# Substitutions in a three-helix minibinder against an SCP2 domain-containing protein

The target is an SCP2 domain-containing protein from Anaerolineae, and the sequence shown may be one domain of it. SCP2 domains are best known for binding lipids.

Target sequence: MRPRTCAQAIEGMALSLDPEQAGDMETVIQFHVSGEGGGEWYLTIQDGQCRCERGVAAKPALTITTPADVWLAIARKELSGAMALMTGKYKAQGKMGLLLKMDKIFSRPLTEADVAARGWLEE

Starting design, a 68-residue minibinder: QEQRAKEIAAKFEKNYEALKKQVEENDDDDDEDVREFLNKLKDFLKYIKKNGNPDDFYRKFKRFVKRR

Computed backbone of the complex, before any changes:
Amino acid sequence: MRPRTCAQAIEGMALSLDPEQAGDMETVIQFHVSGEGGGEWYLTIQDGQCRCERGVAAKPALTITTPADVWLAIARKELSGAMALMTGKYKAQGKMGLLLKMDKIFSRPLTEADVAARGWLEE
Amino acid sequence: QEQRAKEIAAKFEKNYEALKKQVEENDDDDDEDVREFLNKLKDFLKYIKKNGNPDDFYRKFKRFVKRR
């Protein structure tokens, strides 16, 4: 799936959680997204599941602060996330080990059923 | 352009040092994956300081930090 908005990208990230890679991980990832289509979301990982909620979490382990267009480009694999971080296109604060594991733990391919259940039937 | 390459290298170096400091402050330096990533970033920083084509940096970065 190719997200059209950061909301789709972040919600899709939650759906892509691989329970085996997450194991017994309990953590929270906060997003602060600026610009058009921006907002605040946090991902809560617990019991091999990931929940995406709007708003600000109390004690996130990792906080990502990014322009919407930057994060969308990363989600579409048009921009390397690590290179974007190192060139200052977005900021990450907190547990860097968690940041590095995000590609691995959010690695389950989305199915057509996942997309349909969420109403993401846009091209 | 050599001028743009120097600007990218300077940003990369600044952010590399900031990342090292954050890893230390959050007790991430025991994580072997974190240590390996920092070492790869250090190697890539050396590469871009010696090379003047910023368009190549993004393609080459993938080779330095990921197995693809």
């Amino acid at each position: 799936m190719r997200p059209r908005t950061c909301a789709q990208a972040i919600e899709g990230m939650a759906l892509s959680l691989d329970p085996e890679q997450a194991g017994d991980m309990e953590t929270v990832i906060q997003f602060h997204v600026s610009g058009e289509g921006g907002g605040e979301w946090y991902l809560t990982i617990q019991d091999g599941q990931c929940r995406c909620e709007r708003g600000v979490a109390a004690k996130p382990a990792l906080t990502i602060t990014t322009p919407a267009d930057v994060w969308l480009a990363i989600a579409r694999k048009e921009l390397s996330g690590a290179m974007a971080l190192m060139t200052g296109k977005y900021k990450a604060q907190g547990k860097m080990g968690l940041l590095l594991k995000m590609d691995k733990i959010f690695s389950r391919p989305l199915t057509e059923a996942d997309v349909a259940a969420r109403g993401w039937l846009e091209e | 352009q050599e001028q743009r390459a120097k600007e990218i290298a300077a940003k990369f170096e600044k952010n590399y040092e900031a990342l090292k400091k954050q890893v230390e402050e959050n007790d991430d330096d025991d994580d072997e994956d974190v240590r390996e990533f920092l070492n790869k970033l250090k190697d890539f920083l050396k590469y871009i300081k010696k090379n003047g084509n910023p368009d190549d940096f993004y393609r080459k970065f993938k080779r330095f930090v990921k197995r693809r």

The binder sits on a largely nonpolar patch formed by two target helices, one running through Ala82, Met83 and Met86, the other through Met96 and Leu100. Binder helix 1 supplies Phe12, which covers Met83 and Met86, and Leu19 and Val23, which rest against Met96. From helix 2, Phe37 reaches Ala82 and Leu100, and Leu41 meets Met86. Phe61 on helix 3 lies over Ala82 and Met83.

A polar rim surrounds this core. The side chains of Gln22 and Asn26 hydrogen-bond to the target backbone around Gly94, Asp28 does the same at Met96, and Asp31 forms a salt bridge with target Lys101.

Structures and outcomes alike are computed: each verdict reflects how a structure prediction model sees the interface, not a laboratory measurement. Each design below is compared with the incumbent, the best design so far, which at first is the starting design.

## 1. Glutamine 22 to glutamate and aspartate 28 to glutamate

This design combines glutamine 22 to glutamate, on helix 1, with aspartate 28 to glutamate, in the loop after it. Predicted affinity increases, and both substitutions are carried forward. Residue 22 keeps its side-chain hydrogen bond to the backbone of target Gly94 and its contact with Gln93, gives up the bond to Ala92, and now also touches Met96. Residue 28 still lies against Lys95, adds Met96, and hydrogen-bonds to the backbone of Gly97 as well as Met96. The longer side chain at 28 probably helps it reach further, but the two changes arrive together and cannot be credited separately.

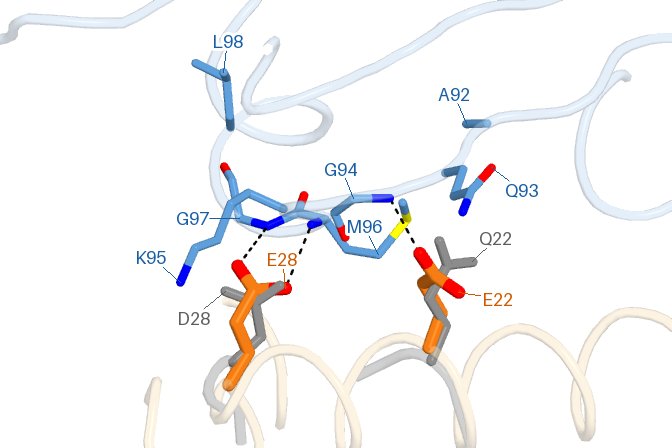
Close-up of aspartate 28 to glutamate and glutamine 22 to glutamate, old side chains gray and new ones orange, with target residues Ala92 to Leu98 in blue. Throughout, dashed lines are the polar contacts of just the one model drawn; the text counts only contacts that most of the models share.

## 2. Glutamate 22 to aspartate

Here the single substitution is glutamate 22 to aspartate, which keeps the charge but shortens the side chain. The design is inferior to the incumbent by the score, so glutamate stays. Aspartate 22 touches only target Met96; the contact with Gln93 and the hydrogen bond to the Gly94 backbone are gone. Nearby, Asn26 also loses its contact with Gly94 and its backbone bond to Lys95. A side chain too short to reach the Gly94 backbone is a likely reason, even though Asp31 regains its salt bridge with Lys101.

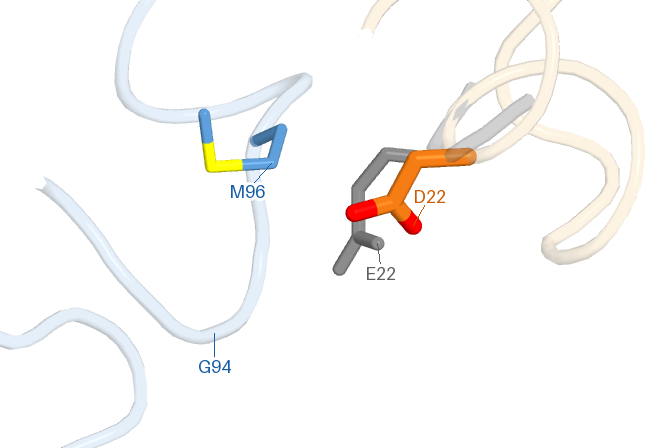
Close-up of glutamate 22 to aspartate, with target Gly94 and Met96 drawn.

## 3. Glutamate 28 to leucine and phenylalanine 37 to leucine

Two substitutions to leucine come together: glutamate 28 in the loop and phenylalanine 37 on helix 2. Predicted binding is weaker, and neither is kept. Leucine 28 touches only target Gly97, without the hydrogen bonds to the Met96 and Gly97 backbones. Leucine 37 makes only slight contact with Ala82 and Leu100, which the phenylalanine covered. Losing a polar group at one site and an aromatic ring at the other may both contribute; this design cannot separate them.

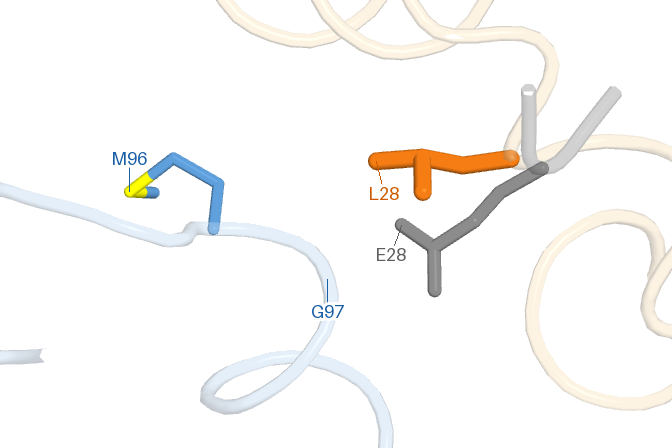
Close-up of glutamate 28 to leucine, with target Met96 and Gly97 drawn.

## 4. Leucine 19 to phenylalanine

Leucine 19 to phenylalanine places an aromatic ring midway along helix 1. The score barely distinguishes this design from the incumbent, which remains in place. Leucine 19 rests against target Met96 alone, whereas phenylalanine 19 also meets Leu85, Met86 and Leu100. The ring evidently fits this nonpolar surface, but the contacts do not explain why the wider coverage brings no predicted gain.

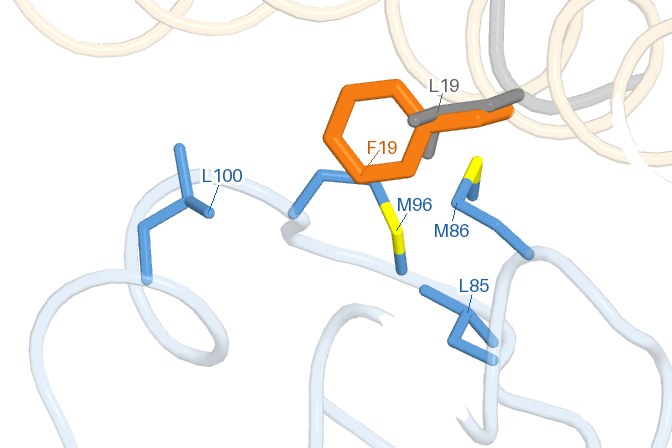
Close-up of leucine 19 to phenylalanine, with target Leu85, Met86, Met96 and Leu100 drawn.

## 5. Arginine 68 to proline

At the last residue of the chain, arginine 68 becomes proline. This design is superior by the score and becomes the incumbent, so proline 68 is carried forward. Arginine 68 has only slight contact with target Leu100. Proline 68 hydrogen-bonds through its own backbone to Ser80 and to the backbone of Gly81, while neighboring Arg67 gains contact with Leu100 and a side-chain hydrogen bond to its backbone. The gain plausibly comes from a better-anchored chain end, not from the proline side chain itself.

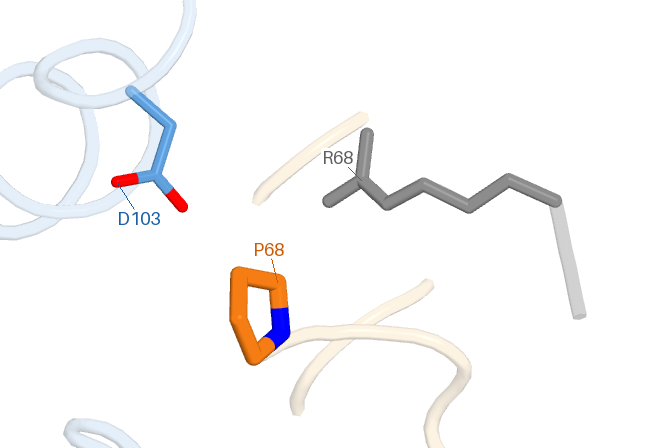
Close-up of arginine 68 to proline, with target Asp103 drawn.

## 6. Phenylalanine 12 to isoleucine and glutamate 36 to serine

This design pairs phenylalanine 12 to isoleucine on helix 1 with glutamate 36 to serine on helix 2. Predicted affinity decreases sharply, and the incumbent stands. Isoleucine 12 keeps target Met86 and gains Thr87 but loses Met83. Residue 36 has no steady target contact before or after. Elsewhere, Phe44 leaves Met83 and Arg67 loses its hold on Leu100. Isoleucine lacks the flat ring that covers both methionines, a possible part of the loss, though the pair leaves the shares unresolved.

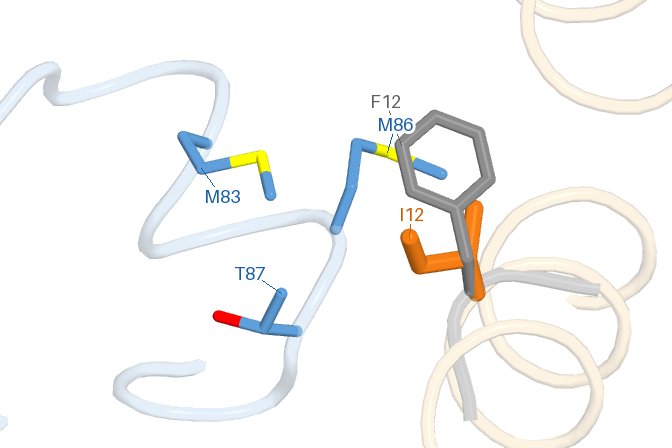
Close-up of phenylalanine 12 to isoleucine, with target Met83, Met86 and Thr87 drawn.

## 7. Asparagine 26 to glutamine

Asparagine 26 to glutamine lengthens a polar side chain near the end of helix 1. Predicted affinity is essentially unchanged, and asparagine remains. Glutamine 26 still lies against target Gly94 and keeps its backbone hydrogen bond to Lys95, but its side chain no longer bonds to the Gly94 backbone. The contacts that persist may be the ones that matter more here.

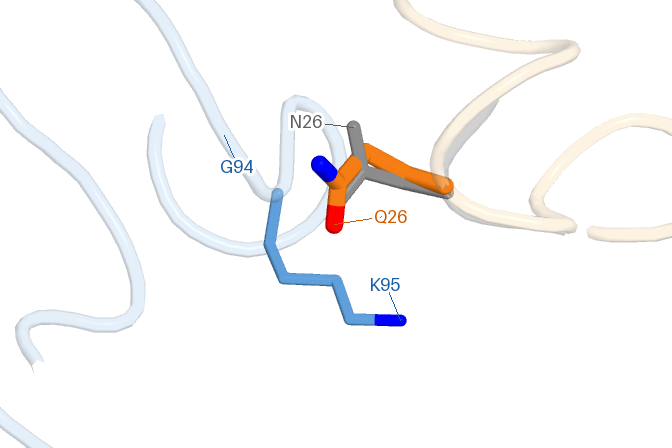
Close-up of asparagine 26 to glutamine, with target Gly94 and Lys95 drawn.

## 8. Aspartate 31 to glutamate

In the loop between helices 1 and 2, aspartate 31 becomes glutamate. The substitution is expected to reduce affinity, and it is not adopted. Both residues make the same slight contact with target Gly97. The one listed loss is distant, the backbone hydrogen bond from Pro68 to Ser80, so the local contacts do not account for the result.

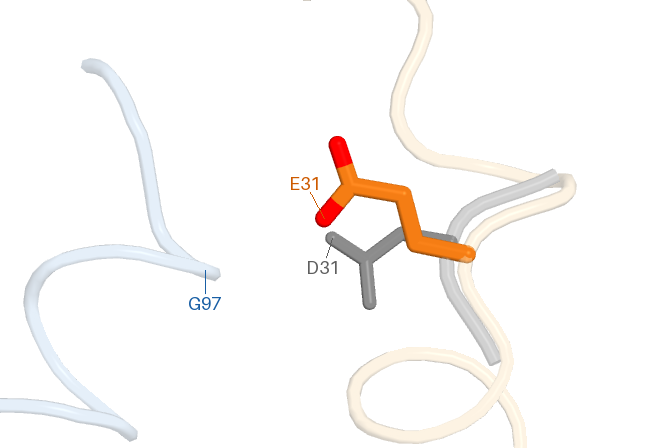
Close-up of aspartate 31 to glutamate, with target Gly97 drawn.

## 9. Phenylalanine 37 to leucine and phenylalanine 44 to isoleucine

Two aromatic residues of helix 2 change at once: phenylalanine 37 to leucine and phenylalanine 44 to isoleucine. Predicted binding is much weaker than the incumbent's, and both phenylalanines stay. Leucine 37 keeps target Leu100 but loses Ala82, while isoleucine 44 still meets Met83. The whole binder shifts, and Glu22 gives up Gln93 and its hydrogen bond at Gly94. Less aromatic surface on helix 2 may let the binder slide, although the design cannot say which ring matters more.

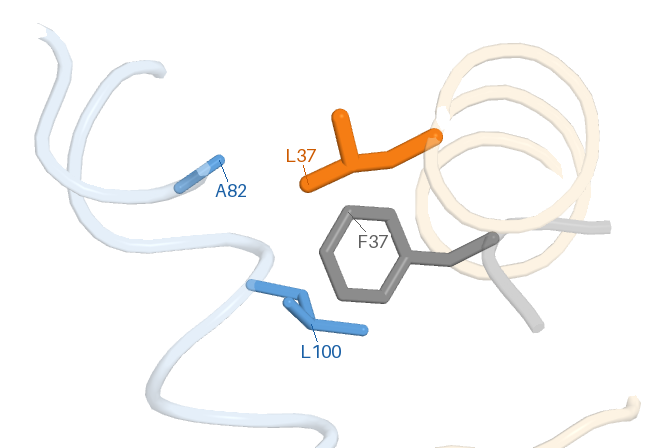
Close-up of phenylalanine 37 to leucine, with target Ala82 and Leu100 drawn.

## 10. Phenylalanine 12 to isoleucine and lysine 46 to aspartate

Phenylalanine 12 to isoleucine appears again, now alongside lysine 46 to aspartate on helix 2. By the score this design is far inferior, and the incumbent is unchanged. Isoleucine 12 touches only target Thr87, having lost both Met83 and Met86. Residue 46 has no steady target contact in either form. Asn15 also leaves Met86, and Phe37 trades Ala82 for Leu85. Reduced cover over the methionines is consistent with the drop, but the contribution of residue 46 stays unknown.

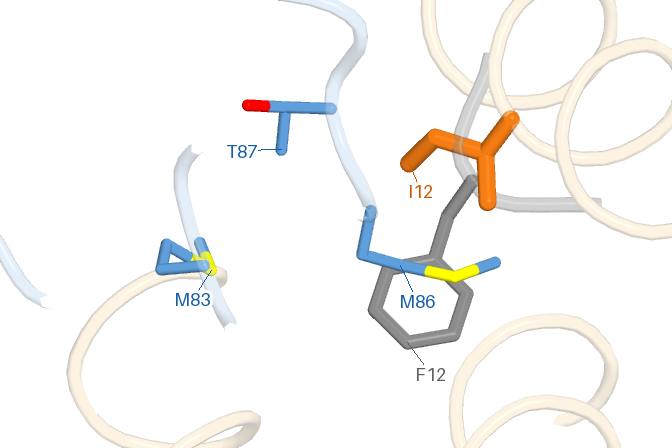
Close-up of phenylalanine 12 to isoleucine, with target Met83, Met86 and Thr87 drawn.

## 11. Asparagine 26 to tyrosine and proline 68 to phenylalanine

This design joins asparagine 26 to tyrosine with proline 68 to phenylalanine. A large fall in predicted affinity follows, and neither substitution is kept. Tyrosine 26 lies against target Gly94 and Lys95 but makes neither of asparagine's hydrogen bonds. Phenylalanine 68 rests on Leu100 and gives up the backbone bonds to Ser80 and Gly81. Phe12 and Phe44 both leave Met83. Added aromatic bulk seems a poor trade for lost hydrogen bonds, with the blame undivided between the two sites.

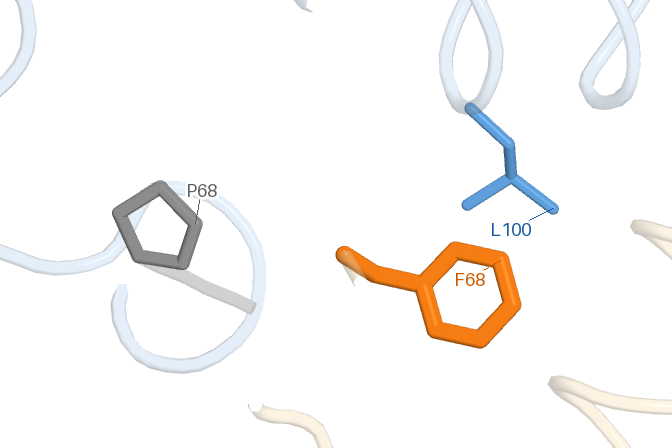
Close-up of proline 68 to phenylalanine, with target Leu100 drawn.

## 12. Phenylalanine 12 to methionine and glutamate 22 to lysine

Both substitutions fall on helix 1: phenylalanine 12 to methionine and glutamate 22 to lysine. The pair is expected to reduce affinity greatly, and the incumbent holds. Methionine 12 keeps target Met83 and Met86 and adds Thr87. Lysine 22 loses Gln93, Met96 and the bond to Gly94, hydrogen-bonding instead to the Ala92 backbone. Since residue 12 keeps its contacts, the reversed charge at 22 is a reasonable suspect, but not an isolated one.

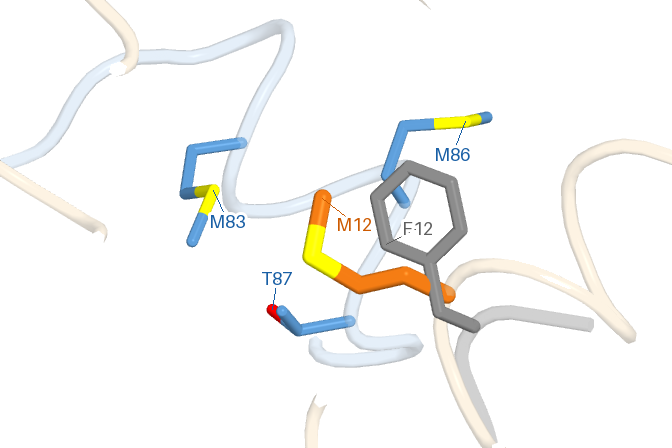
Close-up of phenylalanine 12 to methionine, with target Met83, Met86 and Thr87 drawn.

## 13. Phenylalanine 12 to tryptophan and proline 68 to lysine

Phenylalanine 12 to tryptophan enlarges the ring on helix 1, while proline 68 to lysine changes the chain end. Predicted binding is far weaker, and both substitutions are dropped. Tryptophan 12 still covers target Met83 and Met86, yet Phe44 and Tyr58 lose Met83. Lysine 68 has no steady target contact, and Arg67 loses its hydrogen bond to Leu100. The larger ring may crowd its neighbors, and the chain end loses its anchor; either could contribute.

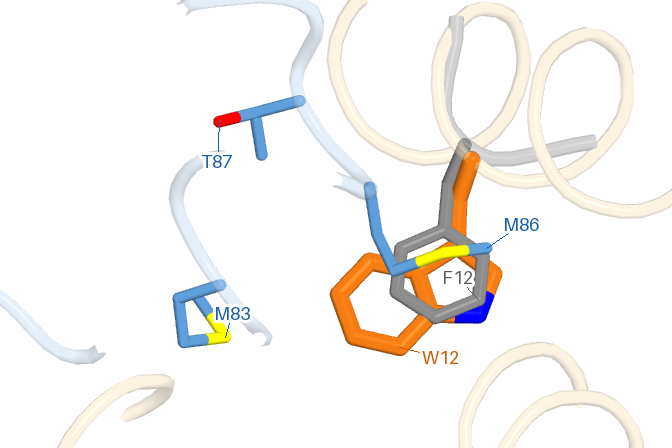
Close-up of phenylalanine 12 to tryptophan, with target Met83, Met86 and Thr87 drawn.

## 14. Leucine 19 to phenylalanine

Leucine 19 to phenylalanine returns, this time with proline 68 already in the incumbent. Once more there is no meaningful change in predicted affinity, and leucine stays. Phenylalanine 19 touches target Leu85 and Met86 as well as Met96, and Tyr58 gains Leu79. Both side chains are nonpolar, which fits their near-equivalence on this surface.

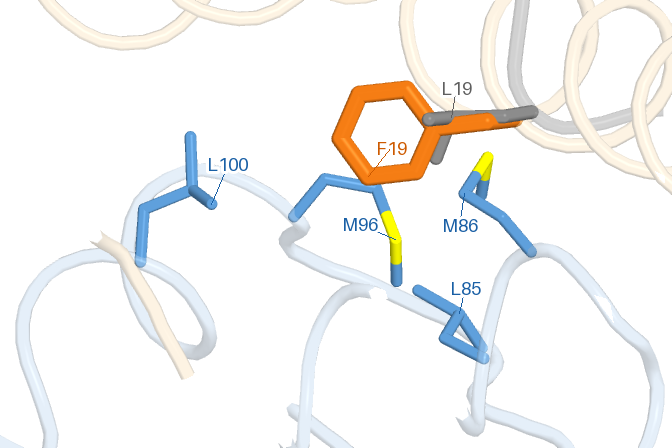
Close-up of leucine 19 to phenylalanine, with target Leu85, Met86, Met96 and Leu100 drawn.

## 15. Phenylalanine 12 to isoleucine

Phenylalanine 12 to isoleucine now stands alone. It is inferior to the incumbent by the score, and phenylalanine is retained. Isoleucine 12 holds target Met86 and gains Thr87 but loses Met83, which Phe44 also leaves; Phe61 picks up Met86. With no second substitution present, the predicted loss belongs to this change, probably because isoleucine lacks the aromatic ring.

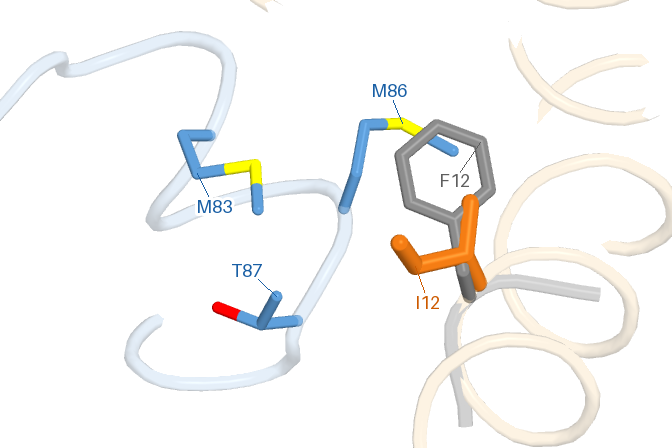
Close-up of phenylalanine 12 to isoleucine, with target Met83, Met86 and Thr87 drawn.

## 16. Leucine 41 to tryptophan and arginine 67 to methionine

The last design combines leucine 41 to tryptophan on helix 2 with arginine 67 to methionine near the chain end. Predicted affinity drops steeply, and the incumbent survives. Tryptophan 41 still rests against target Met86. Methionine 67 meets Ala82 and Leu99 but loses Leu100 and the hydrogen bond to its backbone. Phe37 leaves Ala82, Phe44 leaves Met83, and Pro68 loses its bond to Ser80. Methionine cannot replace arginine's hydrogen bond, and tryptophan's bulk may disturb helix 2, but the effects are not separated.

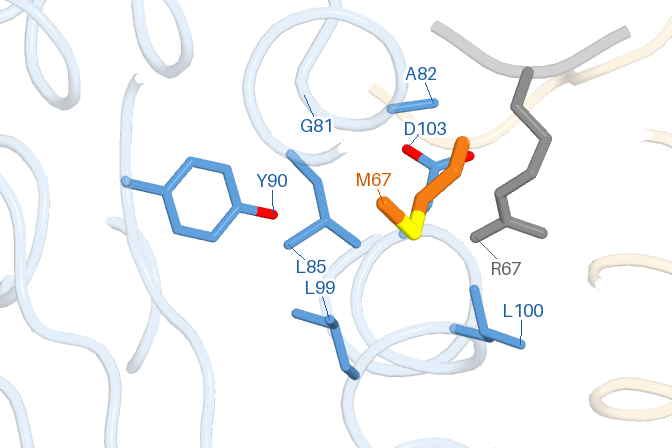
Close-up of arginine 67 to methionine, with target Gly81, Ala82, Leu85, Tyr90, Leu99, Leu100 and Asp103 drawn.

## The best design

The best design is the one reached with arginine 68 to proline. It differs from the start by glutamate 22, glutamate 28 and proline 68, and its predicted binding is far stronger.

Final sequence: QEQRAKEIAAKFEKNYEALKKEVEENDEDDDEDVREFLNKLKDFLKYIKKNGNPDDFYRKFKRFVKRP

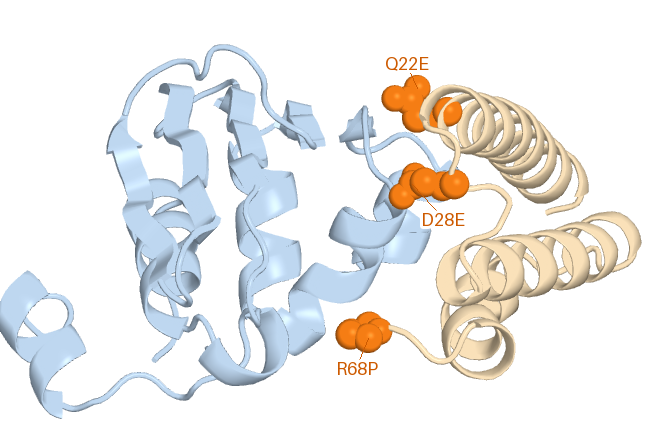
The whole final complex, target pale blue and binder pale orange, with the side chains that differ from the start as orange spheres.

## What this target wants from a binder

The predictions favor a nonpolar, partly aromatic core. Position 12 is the clearest case: phenylalanine over target Met83 and Met86 outranks isoleucine on its own, while methionine and tryptophan fail only in pairs. Position 19 needs a nonpolar side chain, and leucine and phenylalanine serve about equally. Phenylalanine at 37 and 44 and leucine at 41 look worth keeping, but no substitution there is isolated.

Around the core, the predictions favor side chains that reach the target backbone. At 22, glutamate beats the shorter aspartate; lysine appears only in a losing pair. Glutamate at 28 belongs to a winning pair, and leucine there to a losing one. Position 26 accepts asparagine or glutamine, with tyrosine doubtful. Aspartate is preferred to glutamate at 31, for reasons the contacts leave open.

At the chain end, proline 68 is favored over arginine, apparently through backbone hydrogen bonds to Ser80 and Gly81. Arginine 67 seems useful for its grip on Leu100, though its replacement is tested only in a pair.

What to avoid, then, is trimming phenylalanine 12, shortening glutamate 22, or giving up backbone hydrogen bonds for bulk. More contact alone is no guarantee: phenylalanine 19 touches more of the target than leucine without a predicted gain.